Q: The target is a DUF3343 domain-containing protein from a Planctomycetota bacterium, possibly just one domain of it.

Target sequence: MVRGVVLFHTIHDLFRLEAELKRLGIATKAIPTPRELSSDCGSALAFDPAHLNAVRKAVEALKLETEGIAQIDH

Starting nanobody, numbered sequentially along the chain: QVQLQESGGGLVQAGGSLRLSCKASGITSSITETTWYRQAPGKERELVALILSKGGTLTVDSVKGRFTISRDNVQNTVYLEMNNLKPEDTAVYYCNAESVKLGLEYWGQGTQVTVSS

In silico complex, binder last:
Amino acid sequence: MVRGVVLFHTIHDLFRLEAELKRLGIATKAIPTPRELSSDCGSALAFDPAHLNAVRKAVEALKLETEGIAQIDH
Amino acid sequence: QVQLQESGGGLVQAGGSLRLSCKASGITSSITETTWYRQAPGKERELVALILSKGGTLTVDSVKGRFTISRDNVQNTVYLEMNNLKPEDTAVYYCNAESVKLGLEYWGQGTQVTVSS
Repeated sequence: MVRGVVLFHTIHDLFRLEAELKRLGIATKAIPTPRELSSDCGSALAFDPAHLNAVRKAVEALKLETEGIAQIDH
Repeated sequence: QVQLQESGGGLVQAGGSLRLSCKASGITSSITETTWYRQAPGKERELVALILSKGGTLTVDSVKGRFTISRDNVQNTVYLEMNNLKPEDTAVYYCNAESVKLGLEYWGQGTQVTVSS
């Protein structure tokens, strides 16, 4: 199963994006950063890859400096 | 195919209001999101607001409280209501529609908004 994952420098940026995606109606889940990836804050935000373009736009709109957006197959 | 036509731009005094329209025609049922962008002379195009087919919206902080994005599903039209306009809102405004299912993106030709002081 392919999942989208956003990686963050800080947990505060994760909370900001999570709140905005909730307003957009995009379901997310905060998860420990997958072992094949790394991030400064140790947590990542998982989402359905069908929403990748909207998630990218939310990151852009909030002017977040993420550590990247990855897709993983679990 | 989808075609987008923007309208509603023009010249307005600071503090005034405009409503931009983005009418979609063609095979529009696959559109999953519609976004307004703007580009001022000499600047990069920037996101202003977006609306998802399921109704969720996002508006950037610089226009939050002044701009509202909405959709009329009967007319297949997305609106950008712009109130309390400022000279820095002067730009060409572009409508963008995306279909995630088809992997396709469509752009309108843009509509000029000019806000005079």

A: All effects on binding are estimated from computed structures, and none has been tested experimentally.

Q: The first mutant is S53A, in the binder's CDR2, where the serine has no steady contact with the target. What is the predicted effect on binding?

A: None. The alanine makes no steady contact either, so the hydroxyl seems dispensable. Binder V100 picks up packing against target N53, but the starting design remains the running best.

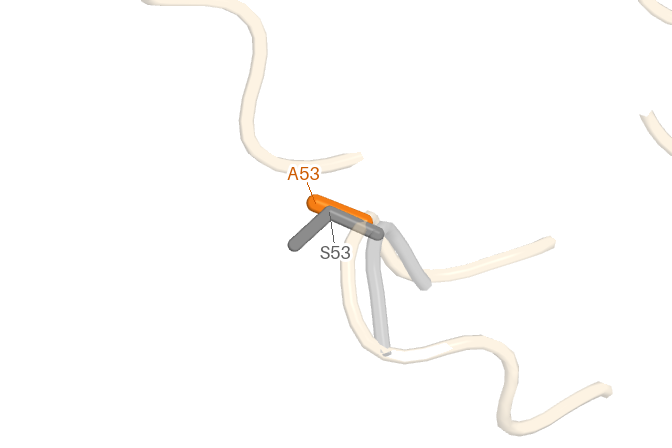
Close-up of S53A, with the old side chain gray and the new one orange; target residues, blue in these views, are too distant to be drawn here. Only one of the repeated predictions is pictured each time, with dashes for its possible hydrogen bonds; some don't hold up in repeat predictions, and the text doesn't count them.

Q: Next come T35K and E98G. In CDR1, T35 hydrogen-bonds to target K57. In CDR3, E98 forms a salt bridge with that lysine and both packs against and hydrogen-bonds to target N53. Is this mutant predicted to bind more tightly than the running best?

A: No, predicted binding is far weaker, and no reliable bound arrangement emerges. Target K57 loses two partners and would face a long, like-charged side chain. That is a plausible cause, though the edits' shares cannot be separated.

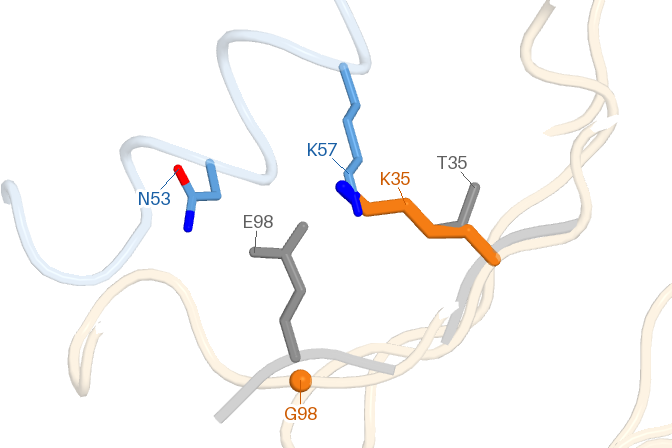
T35K and E98G overlaid on the earlier pose, with target N53 and K57.

Q: L50R and L52Y both change CDR2. L50 packs against target L24 and K57, and L52 against target L24 and I26. How does predicted binding compare with the running best?

A: It is much worse, with no dependable placement on the target. Arginine would bring positive charge beside target K57, and tyrosine a bulky ring to a patch that leucine fits. Either could be responsible.

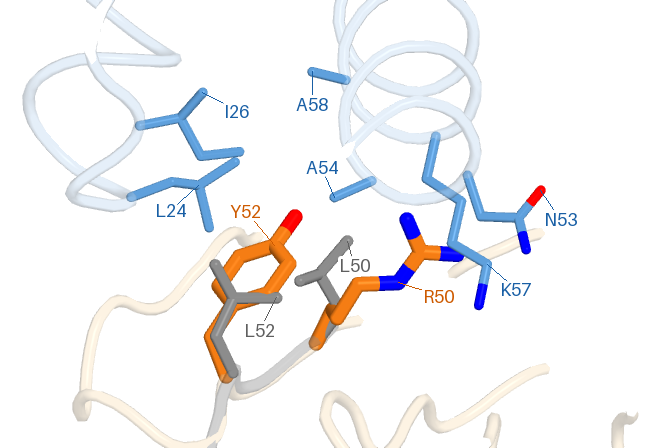
L50R and L52Y overlaid on the earlier pose, with target L24, I26, N53, A54, K57 and A58.

Q: Now L52Y comes with G56L, also in CDR2. L52 rests on target L24 and I26, while G56 only grazes target R23 and L24. Do the predictions say this favors binding or disfavors it?

A: It strongly disfavors it, and the modelled complex is uncertain. Both mutants containing Y52 fare badly, which casts suspicion on the ring and leaves the effect of leucine at 56 unknown.

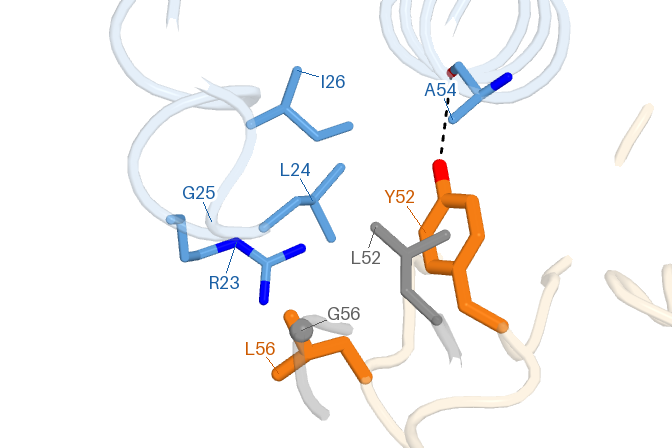
L52Y and G56L beside target R23, L24, G25, I26 and A54.

Q: L50Q alone replaces the leucine lying against target L24 and K57. What is the expected effect on binding?

A: Decline. The binder has no trustworthy pose. Glutamine is close to leucine in size but polar, so this spot probably needs a nonpolar surface against the target's leucine and the hydrocarbon stem of its lysine.

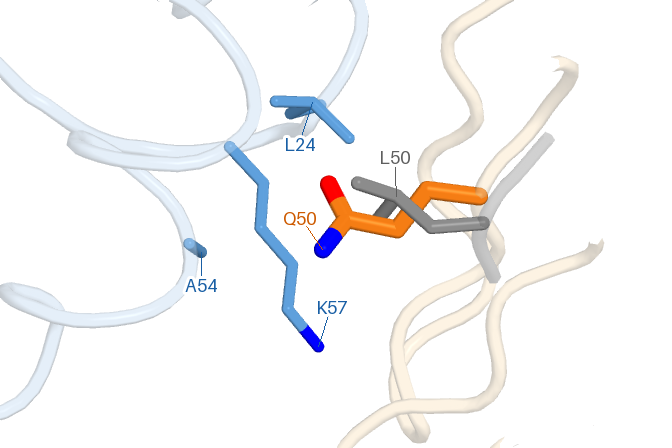
L50Q beside target L24, A54 and K57.

Q: L52F changes only the leucine touching target L24 and I26. Is binding predicted to be tighter than for the running best?

A: No, it is predicted to be far weaker, and the new contacts cannot be assigned with confidence. Phenylalanine is still hydrophobic, so the likely problem is the size and flat shape of its ring.

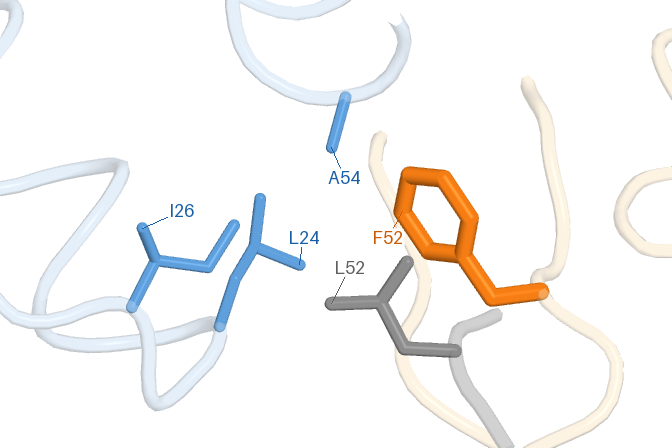
L52F beside target L24, I26 and A54.

Q: L50R is now paired with L58Q. L50 touches target L24 and K57, and L58, in CDR2, nestles among target E20, L24, A58 and A61. How does this mutant compare in predicted binding?

A: It is far worse than the running best and finds no convincing position. Two leucines around target L24 become polar at once, probably spoiling a shared hydrophobic patch.

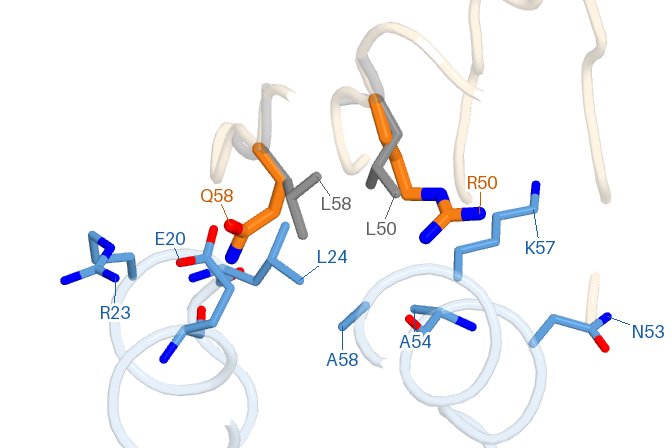
L50R and L58Q overlaid on the earlier pose, with target E20, R23, L24, N53, A54, K57 and A58.

Q: Take L58D by itself, at the leucine that contacts target E20, L24, A58 and A61. Is it expected to favor binding or disfavor it?

A: It disfavors it heavily in the prediction, leaving the binding mode unresolved. Aspartate is shorter than leucine and costly to pull out of water, and it would put negative charge near target E20.

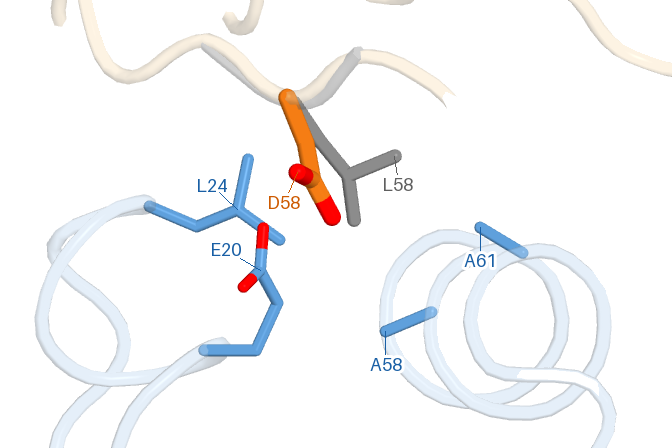
L58D overlaid on the earlier pose, with target E20, L24, A58 and A61.

Q: L52F and L58R replace the leucine on target L24 and I26 and the one on target E20, L24, A58 and A61. How would you sum up the predicted change in binding?

A: A steep decline, with no reliable docked structure. Arginine could in principle pair with target E20, but nothing suggests a rescue. Since L52F is so damaging alone, this says little about R58 itself.

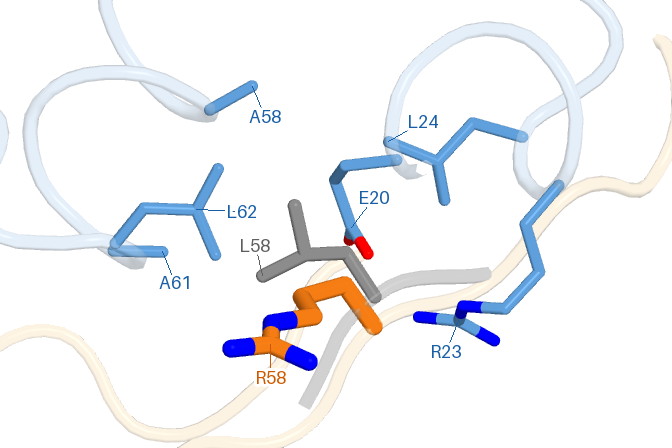
L58R beside target E20, R23, L24, A58, A61 and L62.

Q: N96E and V100L are both in CDR3. N96 just brushes target K57, and V100 packs against target A50. Is tighter binding predicted?

A: No, predicted binding is essentially unchanged, and neither edit is kept. E96 forms a salt bridge with target K57, and L100 still touches target A50. The lysine already pairs with binder E33 and E98, so another carboxylate may add little.

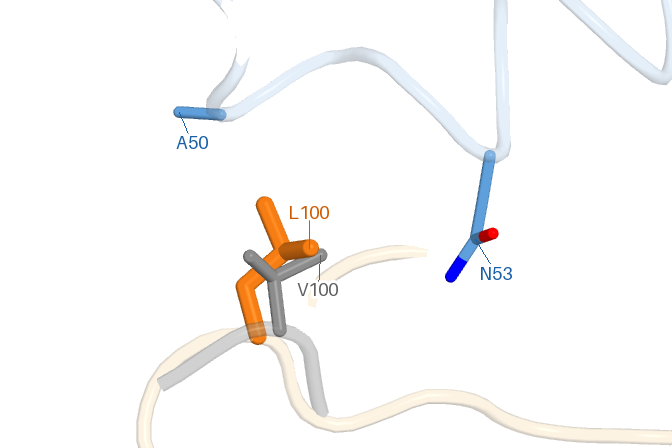
V100L beside target A50 and N53.

Q: S53A returns, together with E98F. S53 has no stable target contact, while E98 packs against and hydrogen-bonds to target N53 and forms a salt bridge with target K57. How does predicted binding compare with the running best?

A: It is better, and both edits are carried forward. A53 still has no lasting contact. F98 packs against target N53 and gives up the glutamate's polar bonds. Binder E33 gains a hydrogen bond to target N53 while losing its packing against target K57. Because S53A alone is neutral, E98F is the likelier source of the gain, perhaps because the ring covers the asparagine while E33 takes over the hydrogen bonding.

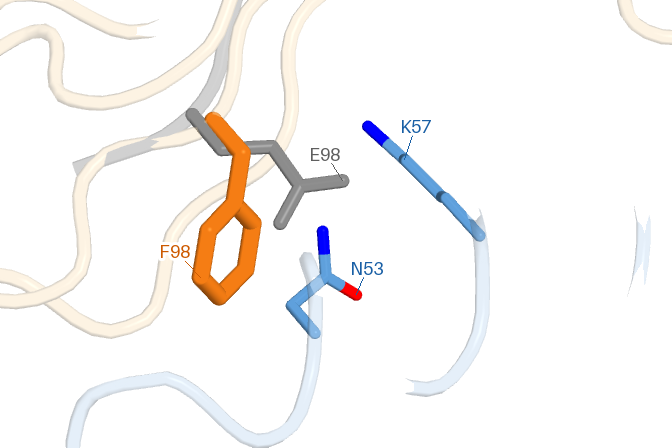
E98F beside target N53 and K57.

Q: On that background come L52F and V100T. L52 contacts target L24 and I26, and V100 contacts target A50. Is the pair predicted to favor binding or disfavor it?

A: It strongly disfavors it. F52 packs against target L24 and A54, and T100 stays on target A50. Binder E33 loses its packing on target N53 and A54 and its hydrogen bond to the A54 backbone. New packing of E33 on target K57, and of binder L47 on target A61, does not compensate. The ring may be crowding E33 away, although V100T could also contribute.

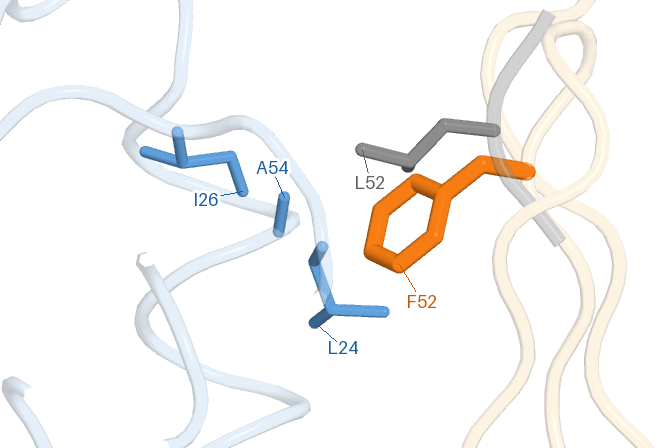
L52F beside target L24, I26 and A54.

Q: G56N adds a side chain where the glycine lightly touches target R23 and L24. What is the predicted consequence for binding?

A: Improvement. G56N joins the running best. The asparagine hydrogen-bonds to the backbone of target R23 and packs against target L24, which probably explains the gain at a previously underused position. Elsewhere, binder E33 regains packing on target K57, and binder L50 loses its contact with target L24.

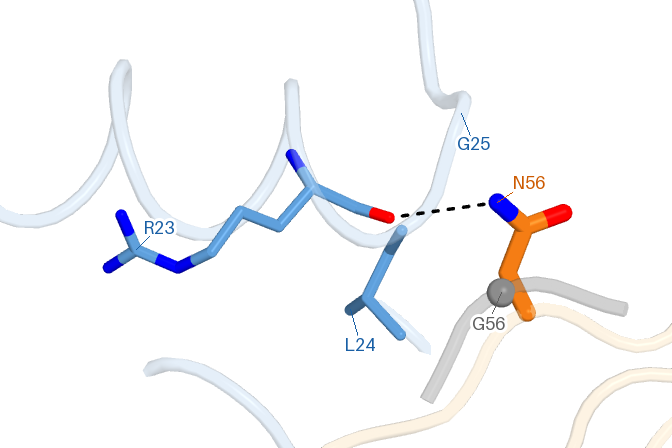
G56N beside target R23, L24 and G25.

Q: L50P changes a leucine that now packs only against target K57. Should this mutant bind more tightly than the running best?

A: No, it is predicted to bind far more weakly and has no well-defined pose. Proline is nonpolar, but it lacks leucine's reach and a backbone NH. It likely removes the packing and distorts the strand leading into the CDR2 loop.

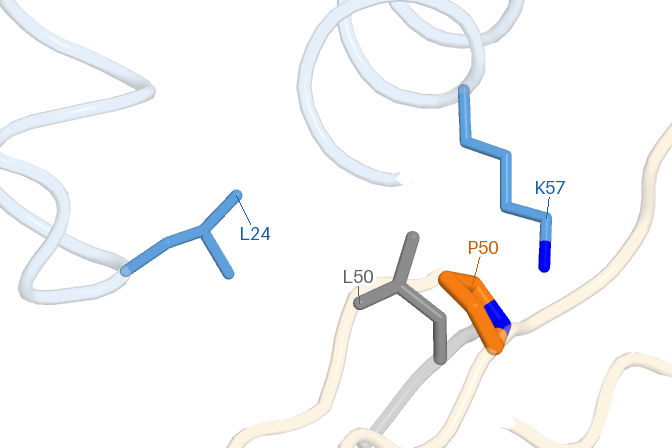
L50P beside target L24 and K57.

Q: Next are L52F and F98Y. At this point L52 packs against target L24, and F98 against target N53. How does the mutant compare in predicted binding?

A: It is much worse than the running best. Y98 keeps the contact with target N53, and F52 touches target L24, I26 and A54. Binder E33 again loses its packing on target N53 and A54 and its bond to the A54 backbone. This repeated loss points to F52, whose wider contact seems to come at a neighbor's expense. The tyrosine's own effect is unclear.

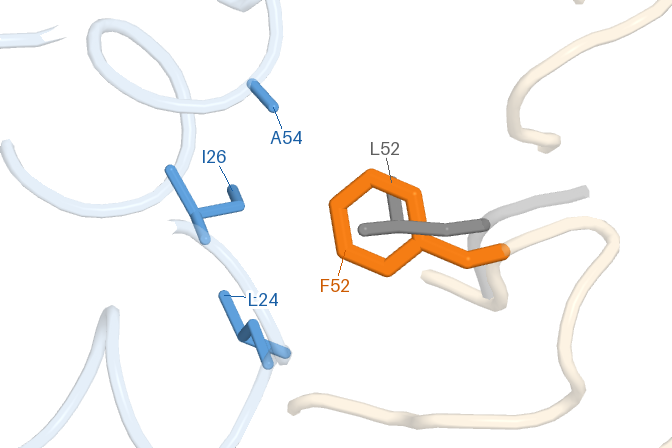
L52F beside target L24, I26 and A54.

Q: L52W and F98R alter the same two positions, which rest on target L24 and N53 respectively. Do they favor or disfavor predicted binding?

A: They sharply disfavor it, and no credible complex is found. Tryptophan is larger still than the other rings tried at 52, and arginine would bring positive charge near target K57. Both are plausible liabilities.

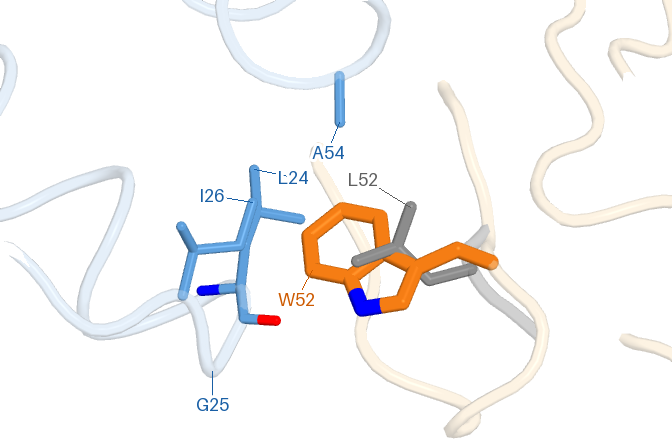
L52W overlaid on the earlier pose, with target L24, G25, I26 and A54.

Q: L58D is combined with V100A. L58 sits among target E20, L24, A58 and A61, while V100 now makes only glancing contact with target A50. Briefly, what is the expected effect on binding?

A: A large decline, with the binder's placement in doubt. L58D does similar damage alone, so charge in that largely nonpolar site is probably explanation enough. Any effect of V100A is masked.

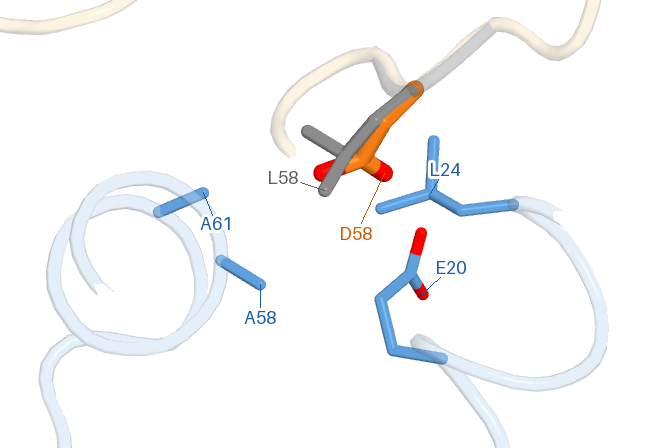
L58D overlaid on the earlier pose, with target E20, L24, A58 and A61.

Q: T32N in CDR1 and K101A in CDR3 replace residues that have no steady contact with the target. Is this mutant predicted to bind more tightly than the running best?

A: Yes, tighter binding is predicted, and both edits are kept. Neither new residue settles against the target, and binder E33 loses its packing on target K57. The contacts do not explain the gain, and neither edit can be credited alone.

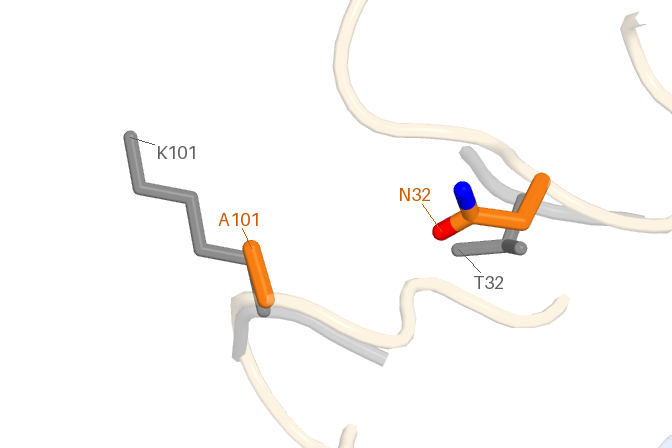
T32N and K101A, with no target residue near enough to be drawn.

Q: T35H and L58F replace the threonine hydrogen-bonded to target K57 and the leucine against target E20, L24, A58 and A61. How does predicted binding compare with the running best?

A: It is far worse, with no secure pose. Histidine may be too large to reproduce the threonine's bond, and phenylalanine may overfill the leucine's site. The pair does not reveal which matters more.

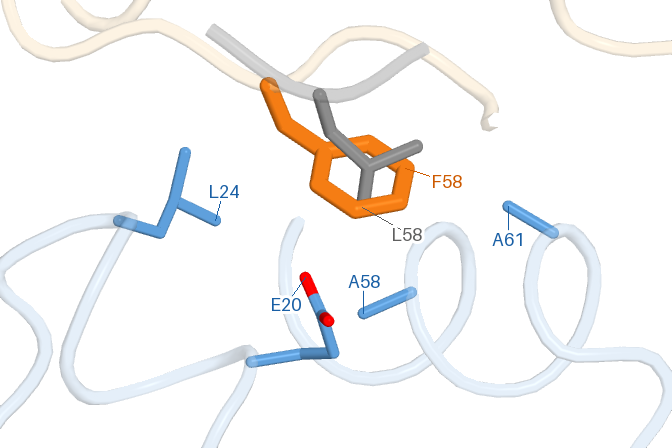
L58F beside target E20, L24, A58 and A61.

Q: Which design is best overall?

A: The one carrying T32N, S53A, G56N, E98F and K101A. It is predicted to bind far better than the starting design, with a confidently modelled interface.

Final sequence: QVQLQESGGGLVQAGGSLRLSCKASGITSSINETTWYRQAPGKERELVALILAKGNTLTVDSVKGRFTISRDNVQNTVYLEMNNLKPEDTAVYYCNAFSVALGLEYWGQGTQVTVSS

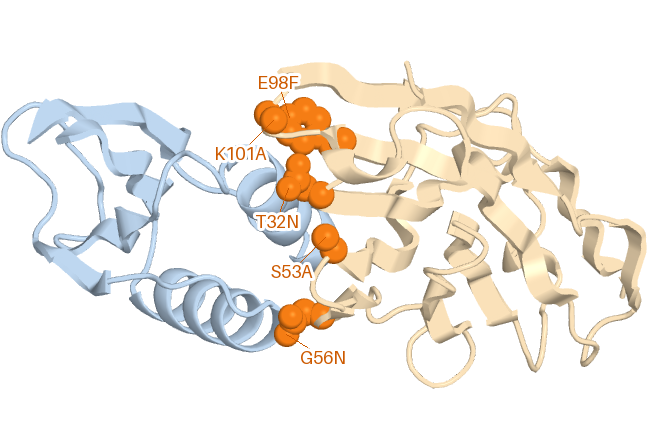
The whole final complex, with the target pale blue, the binder pale orange and the side chains that differ from the start as orange spheres.

Q: What does this target want from a binder?

A: The predictions favor three binder leucines on its largely helical face: L50 against target K57, L52 against target L24, and L58 among target E20, L24, A58 and A61. Binder framework residues extend this packing, L47 on target K57 and E60 and V60 on target A61.

They also favor well-placed polar partners. In the final model, binder E33 forms a salt bridge with target K57 and hydrogen-bonds to target N53 and the A54 backbone. Binder T35 and N96 hydrogen-bond to target K57, and binder Y37 to target E60. An asparagine at binder position 56 helps by reaching the target R23 backbone, and phenylalanine at 98 appears to suit target N53 better than glutamate does. Binder position 100, beside target A50, seems to accept valine or leucine.

The predictions argue most clearly against aromatic rings at binder position 52, glutamine or proline at 50, and aspartate at 58. Larger residues at 35, positive charge near target K57 and other replacements at 58 also look unfavorable, though they appear only in paired edits. An extra salt bridge to target K57 brings no evident predicted gain.